# Sequence changes in a minibinder against a Nocardioides pyridoxamine 5'-phosphate oxidase

The target is a pyridoxamine 5'-phosphate oxidase from Nocardioides, or possibly one domain of it. The site is a face of β-strands, carrying both hydrophobic and polar side chains, bordered by proline-rich loops.

Target sequence: MSIPVEIADLAAALEDFGAGYLLTVSTSAGVKAVTVEPTLEGGTLLVRAPGRGTLANLAAHEAVTVLFPPREPRGHTLLVDGTATACGDTGEDVRVEPTGAVLHRPADHADGPPAPGAGGCGHDCTPVT

Starting sequence of the 92-residue minibinder: GSDEEEEIEEYIAEIMATVVAALAKHKAPPNNIYKAMKKIVEEVLPGVPPDIIEDMMERNAEDPFREVYKEQGFGDFEVYFTDGGVYVRLLS

Predicted complex (target, then binder):
């Protein structure tokens, strides 16, 4: 089940997640997953020095996903899809321009915790499913 | 206890499903997705022994792929786990 996240709301959504994973695919269909702590800067995600393998992958296949795992069981994953380009003085960094973002969890976990960024009722409030 | 193990296994299965959802649309081979998710699971659960993680992943190896590939409209297919890897055969 996917809940769209507007790109304008991405900064707020990211506050509820920790480190993420930049997912890239090589021309030989190899997959790289690199732990990243991206910063949101002017509507794009800036990833510092994710490594030469990741840089090679995105040069050949610019479509990438940044995955932020759920912080608790049956919680949502934040998936940020985008296009990645090398940046920085030496081309070692990556800028991801988001093309879409969703909060996702398996359909059979729909009764889990509320989506991140739900209203601030304090710890006494409990969502009703 | 068994409740804690159940919670950990549910968390692993959820991570597996979301990694498939992220990577299947990039046309990555299923077994390459499976191997990439192992790295993610181990890093998110550093207090869980790797052989326990591997065991829980193997028990849940087919369902995340089956669910996501169905959602993405793959038509008729089979998912199976063999020799430490995940394979999907499209039937149509």
């Amino acid at each position: 089940m996917s809940i769209p996240v507007e790109i304008a709301d991405l900064a707020a959504a990211l506050e509820d997640f920790g480190a993420g994973y930049l997912l890239t695919v090589s021309t030989s269909a190899g997959v790289k997953a690199v732990t990243v702590e991206p910063t949101l800067e002017g509507g794009t995600l800036l990833v510092r020095a994710p490594g030469r393998g990741t840089l090679a992958n995105l040069a050949a296949h610019e479509a990438v996903t940044v995955l932020f795992p759920p912080r608790e069981p049956r919680g949502h994953t934040l998936l940020v899809d985008g296009t990645a380009t090398a940046c920085g003085d030496t081309g070692e960094d990556v800028r991801v321009e988001p093309t879409g973002a969703v909060l996702h969890r398996p359909a059979d976990h729909a009764d889990g915790p509320p989506a991140p960024g739900a209203g601030g009722c304090g710890h006494d409030c409990t969502p009703v499913t | 206890g068994s409740d804690e193990e159940e919670e950990i296994e549910e968390y692993i299965a959820e991570i597996m499903a979301t990694v498939v959802a992220a990577l299947a649309k990039h046309k990555a081979p299923p077994n390459n997705i499976y191997k990439a998710m192992k790295k993610i699971v181990e890093e998110v659960l550093p207090g869980v022994p790797p052989d326990i993680i591997e065991d829980m992943m193997e028990r849940n190896a087919e369902d995340p792929f089956r669910e996501v590939y169905k959602e993405q409209g793959f038509g008729d297919f089979e998912v199976y786990f063999t020799d430490g890897g995940v394979y999907v055969r499209l039937l149509s």

Binder helix 1 runs from the target loop at P70–R74 across target T77 and T65. Helix 2 lies against target Y21, V31 and A33, while helix 3 reaches target A107. All structures here are predictions, and every effect on binding is computed from them rather than measured. Each design is compared with the parent sequence, the best obtained up to that point. Mutations always refer to the binder.

## 1. T18S and N32A

The first design, with T18S in helix 1 and N32A in helix 2, outperforms the starting sequence in silico. Serine keeps the threonine's hydrogen bond to target T77 but no longer packs against target H104. Alanine gives up a hydrogen bond to the backbone of target A29. These losses do not explain the gain, and neither mutation can be credited alone. Both enter the parent sequence.

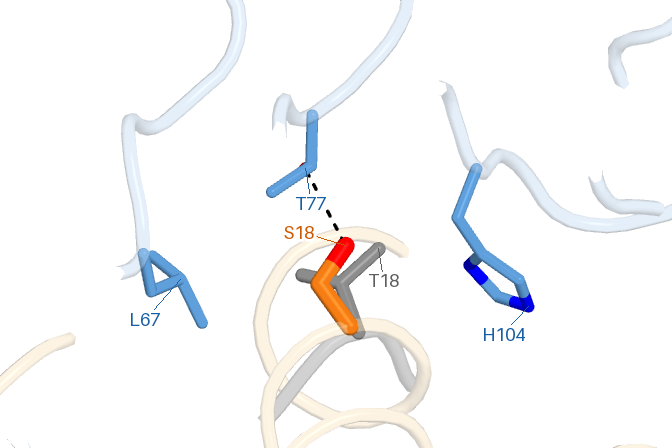
T18S beside target L67, T77 and H104, with the old side chain gray, the new one orange and target residues blue. Each close-up shows one of several predicted models, with close polar atoms joined by dashes; a bond that most other predictions lack is treated as absent in the text.

## 2. E10T and H26L

Combining E10T and H26L, both in helix 1, leaves predicted affinity about the same. Position 10 trades a salt bridge with target R74 for contact with target H109. Leucine at 26 loses the hydrogen bond to target T65 but adds target V25 to its neighbours. New packing may offset the lost polar interactions. Neither mutation is kept from this design.

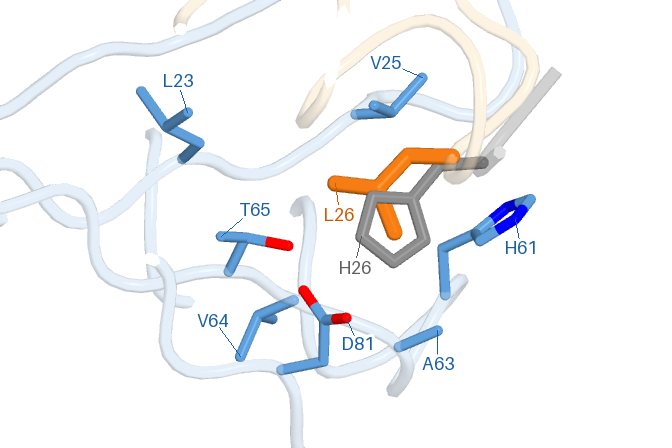
H26L among target V25, A63, V64 and T65.

## 3. L23F and E71I

L23F in helix 1 and E71I in helix 3 are together predicted to weaken binding greatly. Phenylalanine retains contact with target L23 and V31 and reaches target V25, while isoleucine loses the glutamate's hydrogen bonds to target H104 and the backbone of target M1. The binder shifts, perhaps because of the bulkier ring, the missing polar anchor, or both. The parent sequence stands.

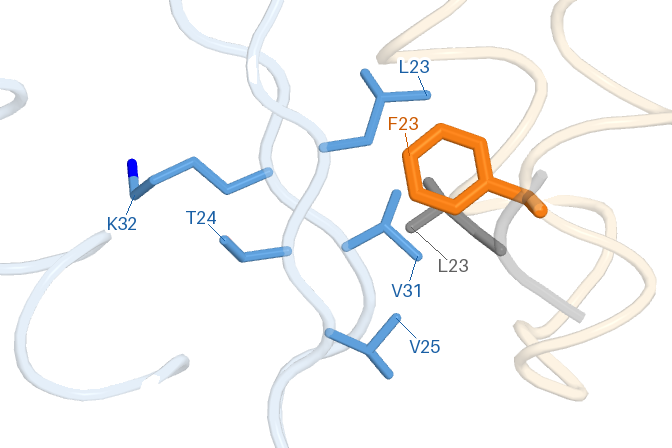
L23F with target L23, V25 and V31.

## 4. S18K and A36I

With S18K in helix 1 and A36I in helix 2, the design underperforms by a wide margin in silico and is discarded. In the parent sequence, these small residues rest on target T77 and V31, respectively. The variant cannot be placed reliably on the target, so its contacts are unknown and crowding is only a plausible explanation.

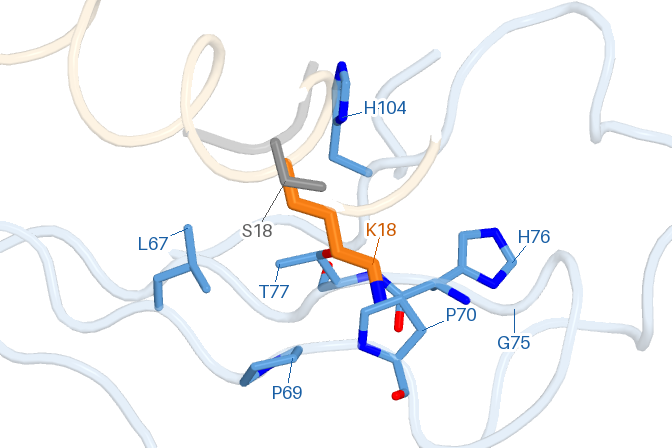
S18K laid onto the parent's pose, near target L67, T77 and H104.

## 5. E10T and E14G

Predicted affinity is higher with E10T and E14G in helix 1. Threonine replaces the salt bridge to target R74 with packing against target R74 and H109. Glycine gives up nearly all the glutamate's contact with target P70, R74, P106 and H109. In exchange, binder Y11 gains packing against target E72 and P73, and binder I15 against target P70.

Trimming these side chains may let the helix settle against the loop, although neither mutation is tested alone. Both join the parent sequence.

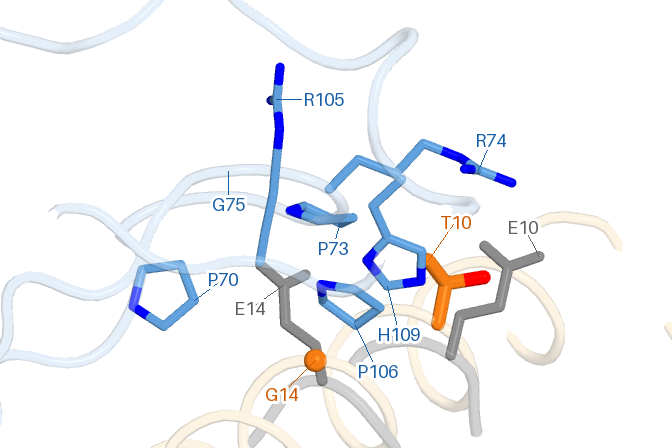
E14G and E10T facing target P70, R74, P106 and H109.

## 6. E7R and H26L

The helix 1 pair E7R and H26L performs about as well as the parent sequence in silico and is not retained. Position 7 only grazes target P73 with either charge. Leucine at 26 again exchanges the hydrogen bond to target T65 for hydrophobic contact, here with target L23 and V25, while binder E71 loses its bond to target H104. Position 26 appears to accept either chemistry.

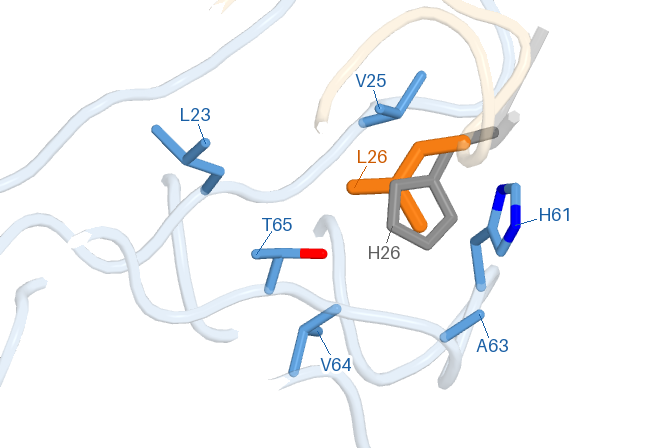
H26L alongside target L23, V25, A63, V64 and T65.

## 7. S18T and A22H

S18T and A22H, one turn apart on helix 1, give much lower predicted affinity. Threonine touches target L79 but lacks the bonds that serine now makes to target T77 and H104. Histidine bonds to target D81, while the backbone hydrogen bond from position 22 to target T65 disappears. Binder I15 and V19 also lose contacts, suggesting that added bulk disturbs the seating of the helix. Both mutations are dropped.

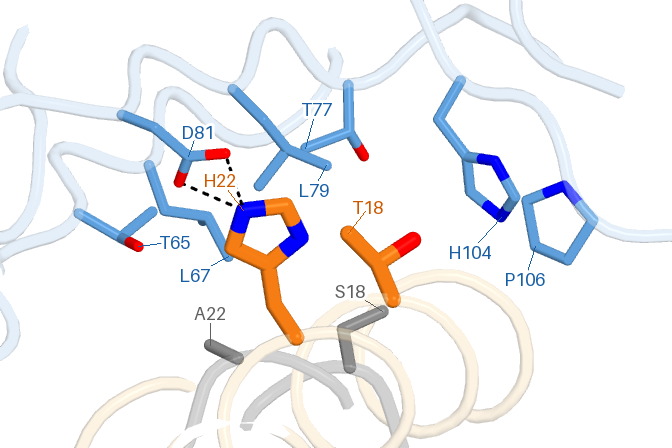
S18T and A22H over target T65, T77, L79, D81 and H104.

## 8. T10K and P29R

Little change in binding is predicted for T10K in helix 1 with P29R in the following loop. Lysine contacts target R74 and H109, as threonine does. Residue 29 gains hydrogen bonds to the backbone of target S28 and A29, but binder I40, E67 and E71 lose interactions, which may cancel the benefit. The parent sequence is unchanged.

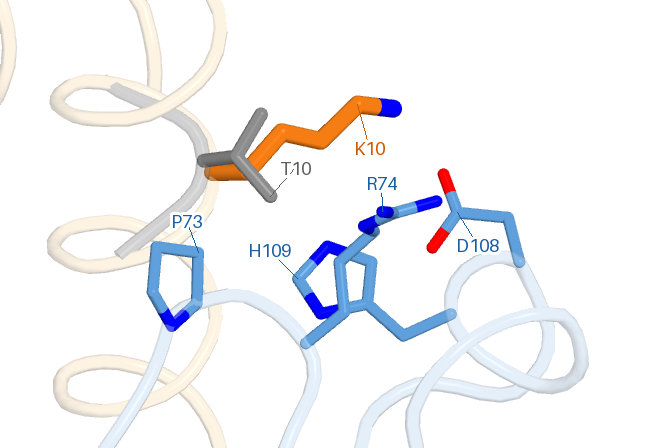
T10K near target P73, R74, D108 and H109.

## 9. S18N and V68I

A design carrying S18N in helix 1 and V68I in helix 3 underperforms severely in silico. Asparagine preserves the bonds to target T77 and H104, and isoleucine loses only a marginal contact with target H104. Elsewhere, binder Y11, I15 and E71 lose contacts. Hydrogen bonding at 18 may therefore be insufficient if the side chain is too large. Neither mutation is kept.

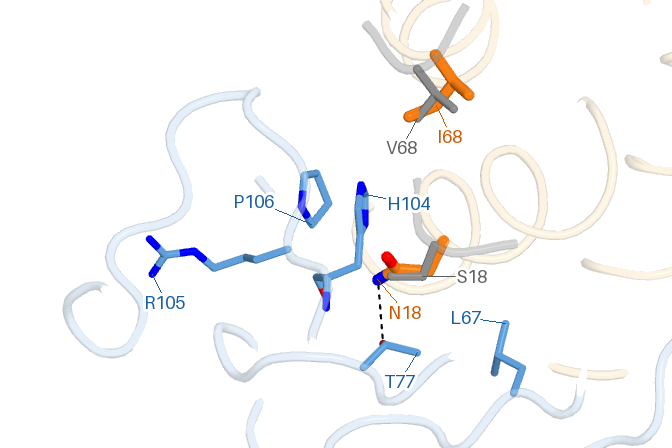
S18N and V68I around target T77, H104 and P106.

## 10. L23V and E71R

L23V in helix 1 with E71R in helix 3 is predicted to weaken binding, and the pair is rejected. The shorter valine still meets target L23 but no longer reaches target V31. Arginine, although polar, replaces neither of the glutamate's bonds to target M1 and H104, perhaps because those require an acceptor. Binder H26 also loses its bond to target T65.

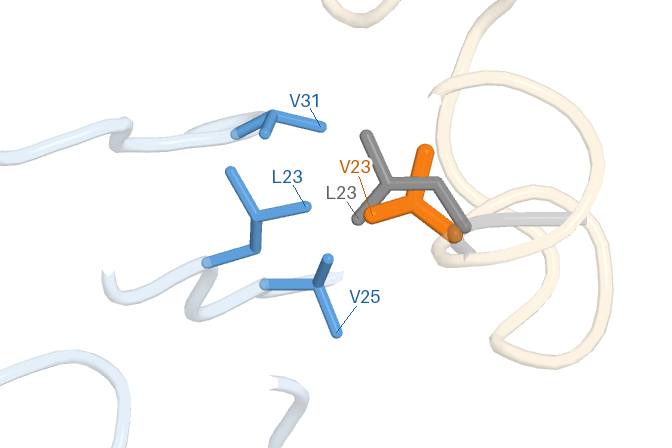
L23V opposite target L23, V25 and V31.

## 11. E67M and E71F

Predicted affinity falls when helix 3 carries E67M and E71F. Binder E67 packs against target P106 and bonds to the backbone of target A107, while binder E71 engages target M1 and H104. Neither hydrophobic replacement holds a consistent contact, and the binder moves. This suggests that polar interactions from helix 3 help set its orientation. The glutamates remain in the parent sequence.

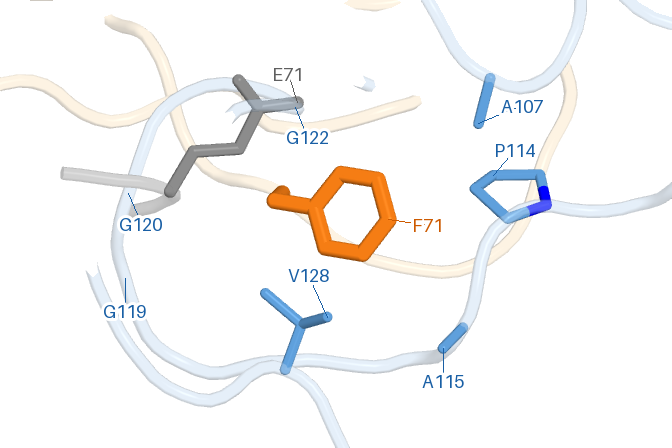
E71F, with the old binder laid onto the new pose, near target A107, P114, A115 and V128.

## 12. A22V and A36L

A22V in helix 1 and A36L in helix 2 are predicted to weaken binding sharply. Both gain neighbours: valine adds target L23 and L79, and leucine adds target A33. Yet the backbone bond to target T65 is lost, along with packing by binder V19, L23 and P29. The larger side chains probably hold the surrounding surfaces apart. The design is set aside.

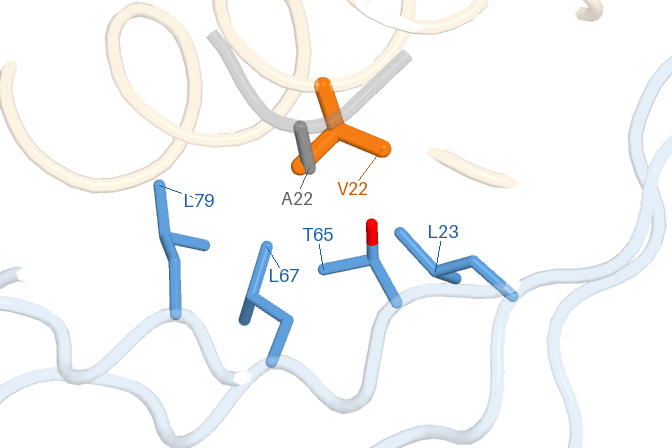
A22V against target L23, T65, L67 and L79.

## 13. I15F and A36D

With I15F in helix 1 and A36D in helix 2, predicted affinity is far lower. The binder repositions, with phenylalanine touching target Y21 and P69 as well as P70, and residue 36 leaving target V31. Burying a carboxylate against valine would be costly, although the larger ring could also drive the movement. Neither mutation is carried forward.

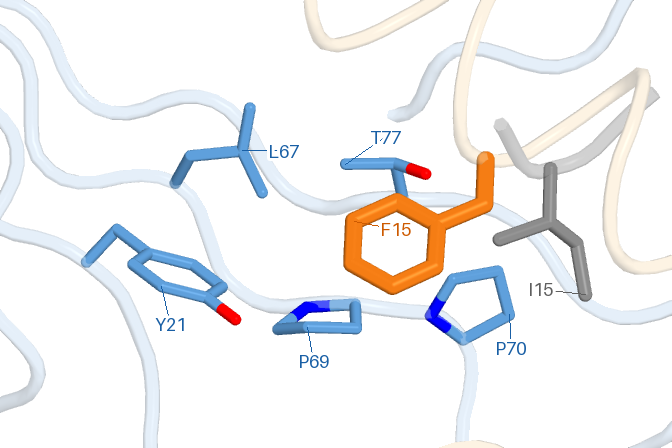
I15F, with the old binder laid onto the new pose, beside target Y21, P69 and P70.

## 14. I40L and E71F

The combination of I40L in helix 2 and E71F in helix 3 strongly underperforms in silico. Leucine keeps target Y21 but exchanges target A33 for L67. Phenylalanine again forfeits the bonds to target M1 and H104, and the binder is displaced. The drop exceeds that of design 11, hinting that shape at position 40 matters, although I40L is not isolated. The parent sequence is retained.

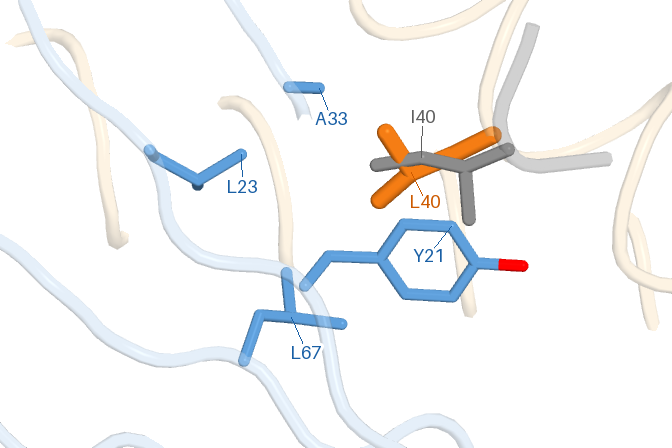
I40L among target Y21, L23, A33 and L67.

## 15. T10W and K25H

T10W and K25H, both in helix 1, lower predicted affinity and are not adopted. Tryptophan keeps contact with target R74 and H109 and adds target D108. Histidine only brushes target D81, with which lysine forms a salt bridge. Since position 10 appears tolerant in design 8, the lost charge pair is the likelier cause, though a cost from tryptophan cannot be excluded.

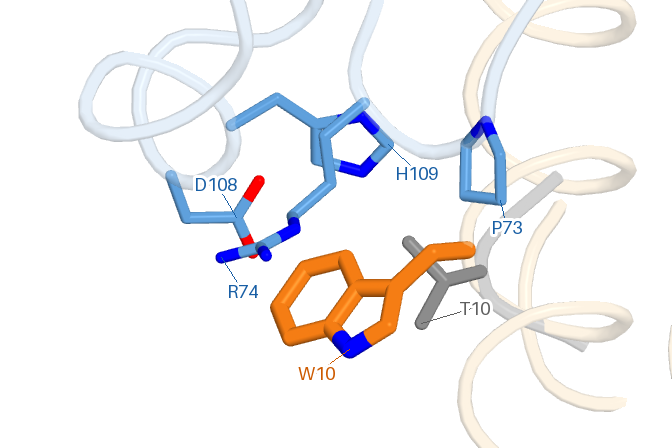
T10W next to target R74, D108 and H109.

## 16. S18Q and E43N

Much weaker binding is predicted for S18Q in helix 1 with E43N in helix 2. Glutamine keeps the hydrogen bond to target H104 but loses that to target T77, and binder I15 again leaves target P70. The shorter asparagine bonds to target T35 but no longer to target Y21. Excess length at 18 and insufficient reach at 43 may both contribute. The pair is discarded.

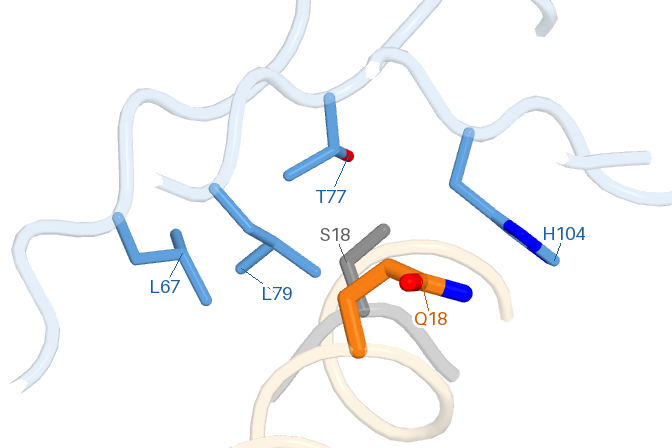
S18Q with target L67, T77, L79 and H104.

## 17. A17L and E43Q

A17L in helix 1 with E43Q in helix 2 roughly matches the parent sequence in silico. Glutamine preserves the bonds to target Y21 and T35, suggesting that reach matters more than charge there. Leucine adds contact with target H104 to that with target P106, but binder E67 and E71 lose their bonds to the target backbone. Neither mutation is kept.

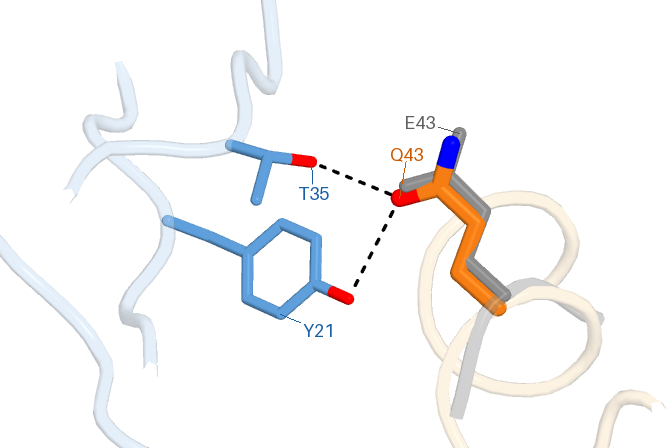
E43Q facing target Y21 and T35.

## The final design and what the target favors

The best design is design 5, which carries E10T, E14G, T18S and N32A. Its interface is modelled with confidence, and its predicted affinity is far higher than that of the starting sequence.

Final sequence: GSDEEEEIETYIAGIMASVVAALAKHKAPPNAIYKAMKKIVEEVLPGVPPDIIEDMMERNAEDPFREVYKEQGFGDFEVYFTDGGVYVRLLS

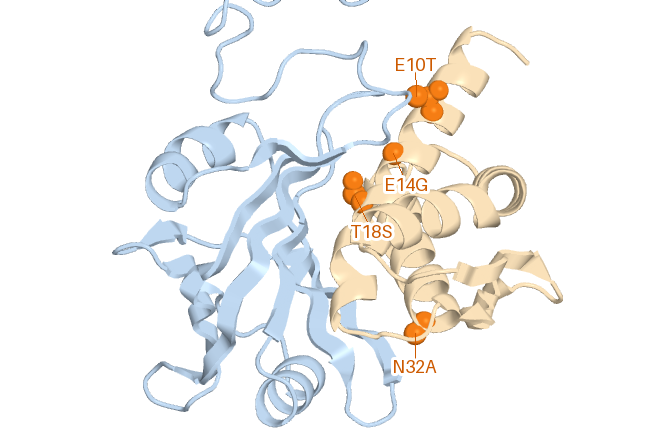
The final complex, with the target pale blue, the binder pale orange and side chains that differ from the start as orange spheres.

Because mutations come in pairs, preferences at single positions are inferences. The predictions chiefly favor small residues where the binder's helices meet the target's strands: serine at 18 against target T77 and H104, alanine at 22 against target T65, and alanine at 36 against target V31. Threonine at 10 with glycine at 14 is also favored, apparently letting binder Y11 and I15 pack against the target's P70 loop.

Around these positions, the predictions favor medium-sized aliphatic residues, binder L23 and I40, over the target's hydrophobic patch. They also favor polar anchors: binder K25 for target D81, glutamate or glutamine at 43 for target Y21 and T35, and binder E67 and E71 for target A107, M1 and H104. Binder positions 7, 10, 17, 26 and 29 appear to tolerate some variation.

The changes to avoid, by these predictions, are added bulk or charge at 18, 22 and 36, reshaping of the aliphatic contacts, and hydrophobic or positive replacements for binder E71. A larger side chain often gains local contacts on this surface while the interface as a whole is predicted to weaken.